# Mutating a minibinder against a bacterial four-helix bundle protein

The site on this bacterial four-helix bundle protein poses a mixed chemical problem. Leucines and phenylalanines lie among charged side chains and loops with exposed backbone, so a binder must cover greasy surface while keeping polar groups satisfied. All structures and binding effects described here are computed, and none has been measured.

Target sequence: MLKSFRELEVWQKAHVVVLDIYRITDSFPERERFGITAQLRRAGASVPANIAEGFARRTTREFLQSLAVANGSLEETRYFLLLSRDLRYLRAPDYEKVERQCDSVAQMLAALSRSLANRSRAVSETRVAGRGSRVATAANKETKGR

Starting binder, 70 residues: MNYAEFKISKLSKEDAKKVVEIALKVPRDGIEEAAEGLPSGDEAAEAAIVLYNLFGKEALKRFLEELEKQ

Both chains have an F55 and an F63, so target residues are always labelled as such, and all others are the binder's. Each candidate is made from the running best and compared with it.

1. The first candidate is R28Y/V50W/F55L. R28 and V50 graze target S115 and L116, respectively, while F55 rests against target L2, E7, L8 and F55. The combination is predicted to be very harmful, and no reliable binding arrangement emerges. Lost aromatic packing or crowding by tryptophan could be responsible.

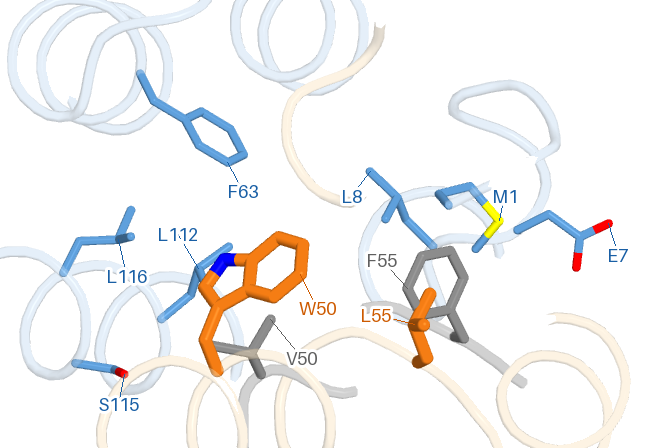
F55L and V50W near target L8, L112 and L116, with old side chains gray, new ones orange and target residues blue throughout the close-ups. Each close-up shows one of several predicted models, with close polar atoms joined by dashes; the text follows the consensus of the predictions, so the two can differ.

2. A4E/R62N changes an alanine touching target F55 and an arginine that lies against target M1 and pairs with target E7. Predicted binding is severely impaired, leaving the binder's position uncertain. Putting charge beside a phenyl ring and removing a salt bridge are both plausible costs.

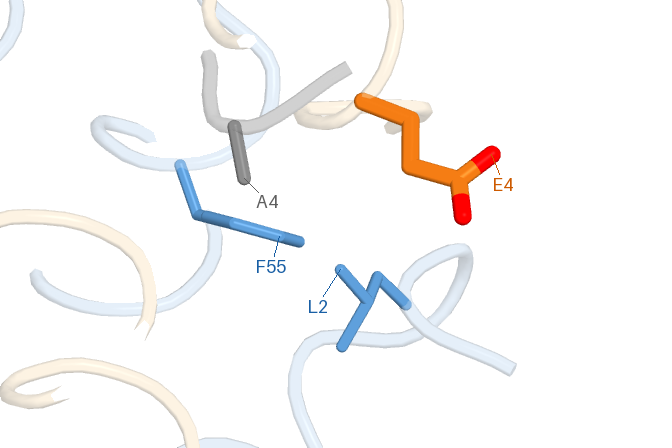
A4E, overlaid on the earlier pose, with target L2 and F55.

3. In E46Y/G56K, the glutamate lies against target R119 and V123, and the glycine just reaches target E9. The pair is predicted to be helpful and becomes the running best. Y46 spans target T60, L116, R119 and S120, hydrogen bonding to the last one's backbone, while K56 packs against target E9. The added coverage probably outweighs a lost hydrogen bond from N53 to target S115.

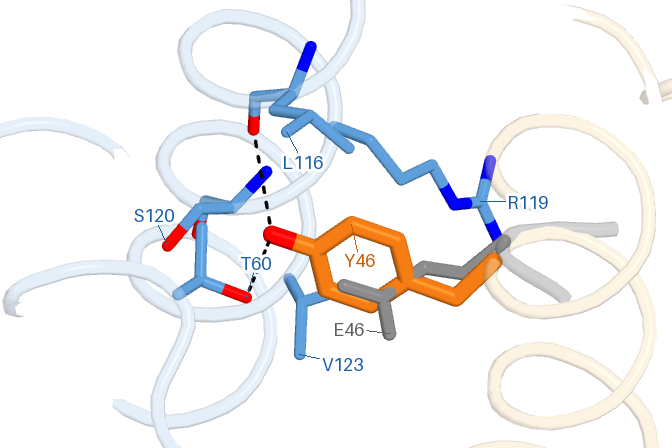
E46Y with target T60, L116, R119, S120 and V123.

4. Next comes Y3H/A59V. Y3 pairs its backbone with target F55 and R57, hydrogen bonds to target T60, and packs widely, reaching target F63 and L116. A59 skims target M1 and E7. The candidate is predicted to impair binding greatly. V59 gains packing with target E7, but H3 loses target T60 and L116, making the smaller ring the likelier culprit.

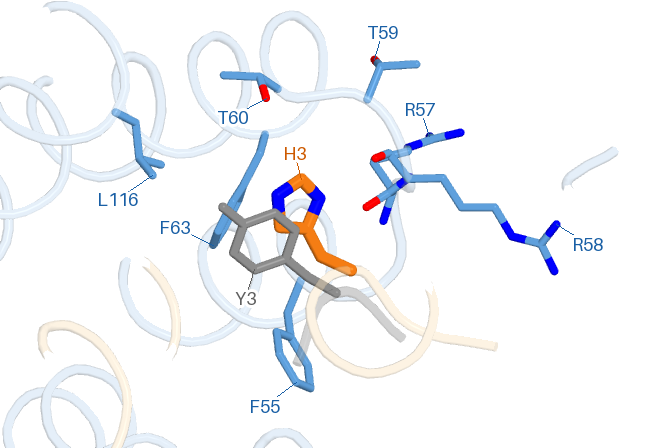
Y3H with target F55, R57–T60, F63 and L116.

5. M1N/A45I/N53H alters light contacts from M1 to target A56 and R58 and from A45 to target R119, plus the packing of N53 on target L112. Together they are predicted to improve binding, and all three are kept. N1 remains peripheral, I45 meets target R119, and H53 covers target A111 and L112 while restoring the hydrogen bond to target S115. Fuller packing along the target helix may explain the gain, although E36 loses its salt bridge to target R119.

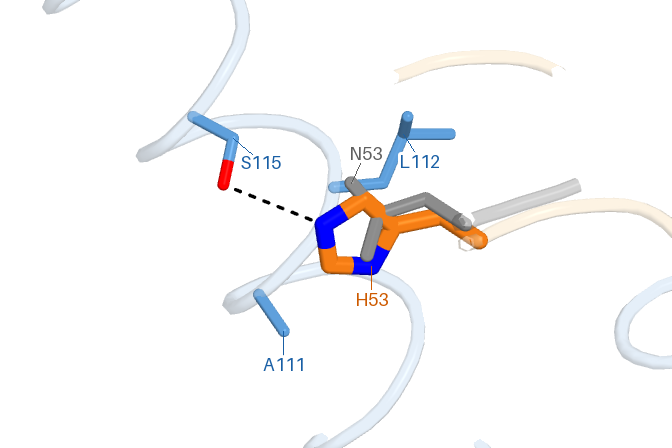
N53H with target A111, L112 and S115.

6. F6Y/F63L replaces the rings that touch target R58 and L2, respectively. The change is predicted to be harmless but offers no advantage, so the running best stays. Each replacement keeps its partner, suggesting some latitude at both positions.

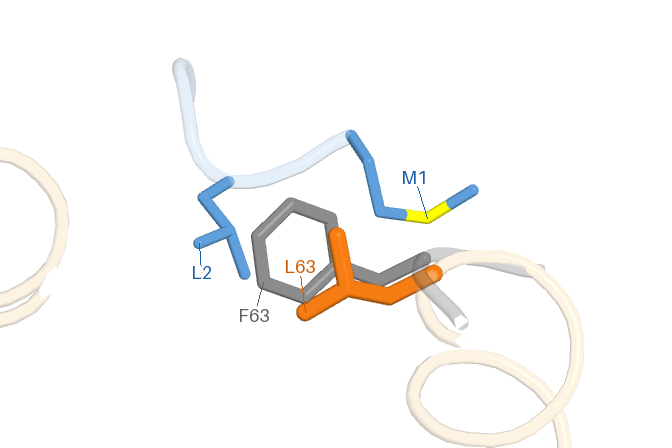
F63L with target M1 and L2.

7. Y3H now appears alone, replacing the tyrosine set against target R58, T59, T60 and F63. It is predicted to be very harmful. Histidine hydrogen bonds to the backbone of target R57 and R58, but gives up target T60 and the backbone pairing with target R57. Tyrosine's reach and hydroxyl seem to suit this loop better, and this mutation suffices to explain candidate 4.

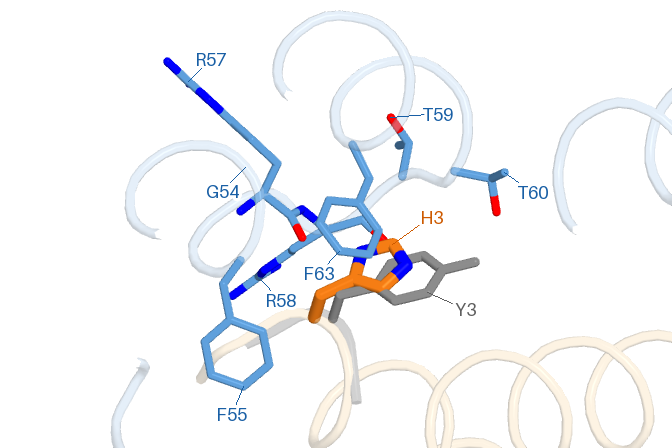
Y3H with target G54, F55, R57–T60 and F63.

8. L54F/F55M changes two neighbours. L54 nestles among target L8, F55, F63 and L112 and pairs its backbone with target E9, while F55 covers target L2, E7, L8 and F55. Predicted binding falls sharply. F54 keeps most contacts, trading target F55 for V10, but M55 retains only target L2. The flexible methionine probably fills this patch poorly, though F54 may share the blame.

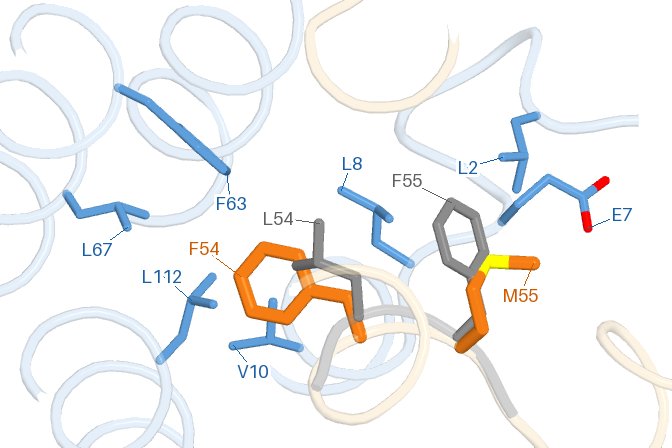
L54F and F55M with target L2, E7, L8, V10, F63 and L112.

9. E43F replaces a glutamate with no persistent target contact. It is predicted to be helpful and joins the running best. F43 has no persistent partner either, although E36 regains its salt bridge to target R119. The direct contacts do not explain the improvement.

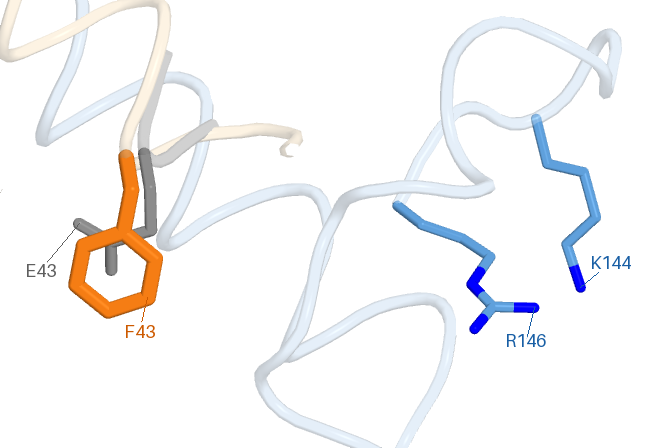
E43F with target K144 and R146.

10. F55E swaps the ring lying on target L2, E7, L8 and F55 for a carboxylate. This single mutation is predicted to be severely harmful, and the complex has no dependable arrangement. A negative charge is presumably costly among hydrophobic groups and beside target E7.

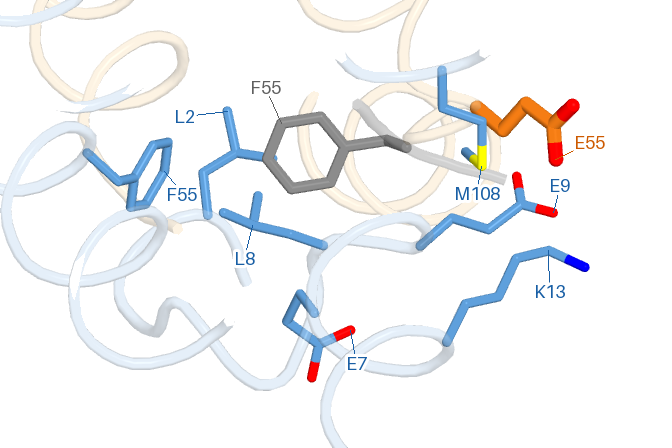
F55E, overlaid on the earlier pose, with target L2, E7, L8, E9 and F55.

11. N2T changes an asparagine that hydrogen bonds to the backbone of target L2 and K3 and touches target F55. Predicted binding is essentially unchanged, and the mutation is not adopted. Threonine keeps the bond to target L2 and packs against target K3 and F55, so another small polar residue apparently serves.

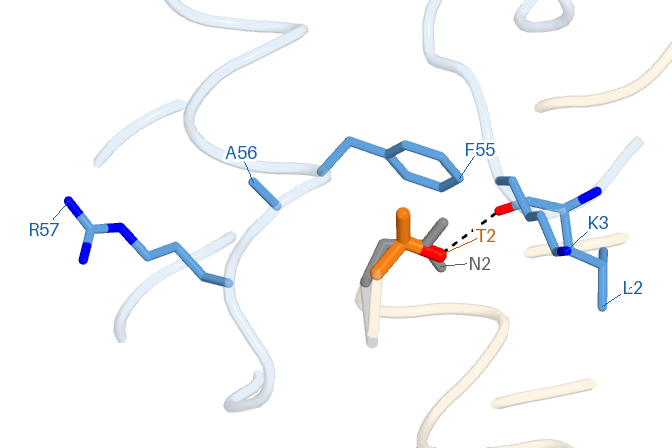
N2T with target L2, K3 and F55.

12. In E36Y/Y46I, E36 forms a salt bridge with target R119, and Y46 contacts target T60, L116, R119, S120 and V123. The pair is predicted to impair binding heavily. Y36 finds no lasting partner and I46 reaches only target R119. Losing both the charge pair and the ring's coverage is the likely cause, though their shares cannot be separated.

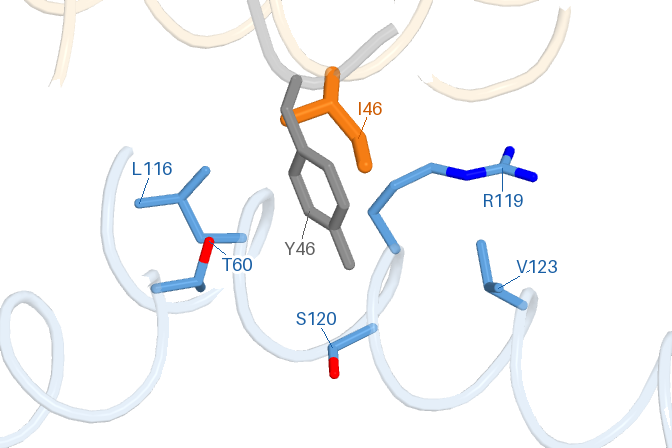
Y46I with target T60, L116, R119, S120 and V123.

13. K7R/I8E/D42S alters K7, which brushes target R58 and T60; I8, which brushes target L2; and D42, which pairs with target R119 and touches target V123. The set is predicted to be very harmful, with no credible docking. Removing the aspartate's charge is one explanation, and disturbing the binder's first helix is another.

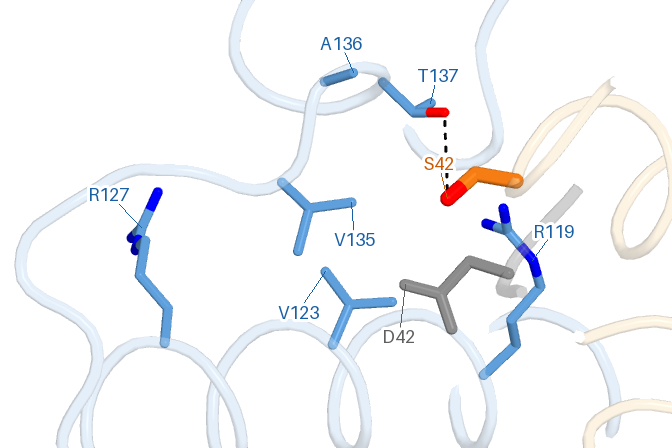
D42S with target R119, V123 and R127.

14. I45W enlarges a side chain resting on target R119. The predicted effect is strongly harmful. W45 still touches that arginine, but I49 no longer does, and D42 and Y46 both lose target V123. The bulky indole may be pushing its neighbours out of place.

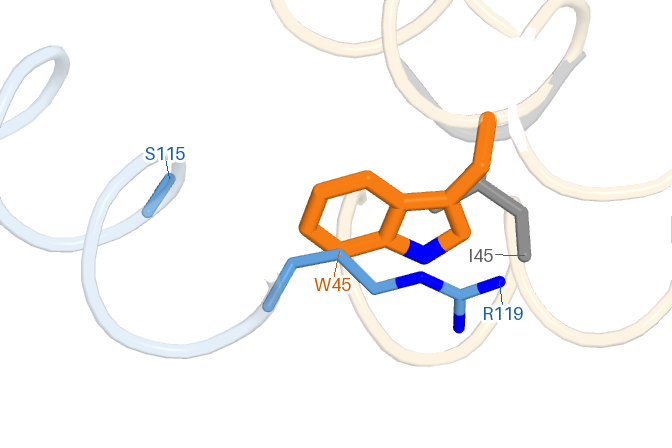
I45W with target S115 and R119.

15. D42S/H53D replaces the aspartate contacting target R119 and V123, and the histidine contacting target A111, L112 and S115. It is predicted to impair binding severely, and no trustworthy complex forms. Sharing D42S with candidate 13 casts suspicion on the lost salt bridge, but a carboxylate against target L112 could also be costly.

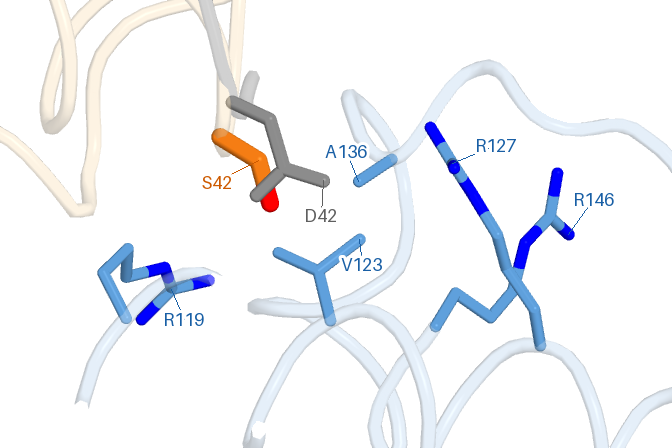
D42S, overlaid on the earlier pose, with target R119, V123 and R146.

16. R28N/V50A shortens an arginine with no stable target contact and a valine that grazes target F63 and L116. The pair is predicted to improve binding and is carried forward. N28 only skims target S115, and A50 has no steady partner. Elsewhere, Y3 gains packing with target F55, E32 packs against target R119, and K7 hydrogen bonds to the backbone of target R58. Smaller side chains may let the surfaces settle together, although contacts with target V123 are lost.

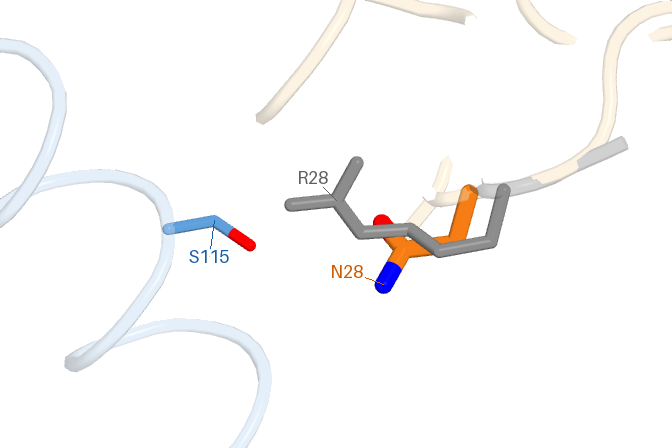
R28N with target S115.

17. L51A/F55Y trims a leucine that just reaches target L2 and adds a hydroxyl to the ring against target L2, E7, L8 and F55. The candidate is predicted to be very harmful, and its placement is unresolved. The hydroxyl may fit poorly, or the alanine may weaken the binder's own packing.

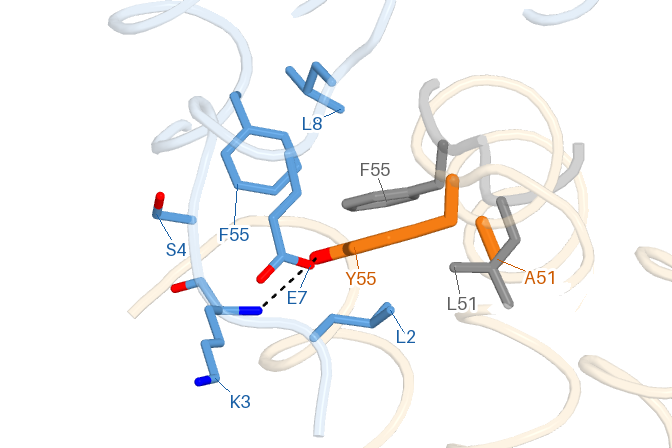
F55Y and L51A with target L2, E7, L8 and F55.

The overall best is candidate 16, carrying M1N/R28N/E43F/A45I/E46Y/V50A/N53H/G56K. It is predicted to bind far better than the starting design, with a confidently modelled interface.

Final sequence: NNYAEFKISKLSKEDAKKVVEIALKVPNDGIEEAAEGLPSGDFAIYAAIALYHLFKKEALKRFLEELEKQ

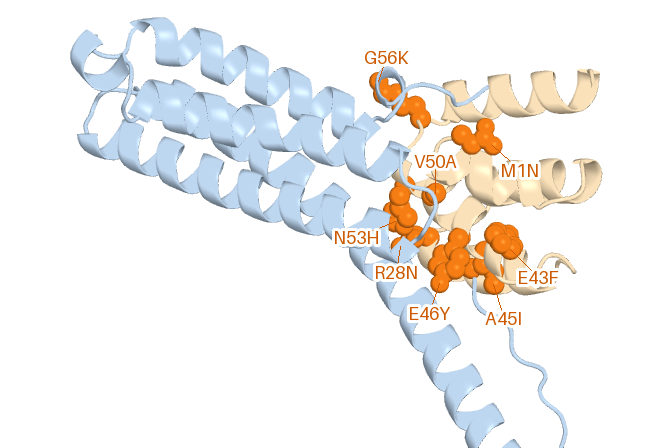
The final complex, with the target pale blue, the binder pale orange and side chains that differ from the start as orange spheres.

The predictions favor a binder with two anchors: tyrosine at position 3, fitted against the target loop from R57 to T60, and phenylalanine at 55, covering target L2, L8 and F55. Beside the latter, L54 supplies aliphatic packing and a backbone pairing with target E9. Along the target helix from A111 to S120, they favor Y46, I45 and H53, which offer packing and, from the two rings, hydrogen bonds, although each arrived with other mutations. Acidic E32, E36 and D42 complement target R119. F43 is also favored and touches target R146 in the final model, though why it helps remains uncertain.

Positions 2, 6 and 63 appear to tolerate modest substitutions, and smaller residues at 28 and 50 are favored as a pair. The clearest things to avoid are histidine at 3, negative charge at 55 and tryptophan at 45. Removing acids around target R119 also looks risky, though that evidence comes only from combined mutations.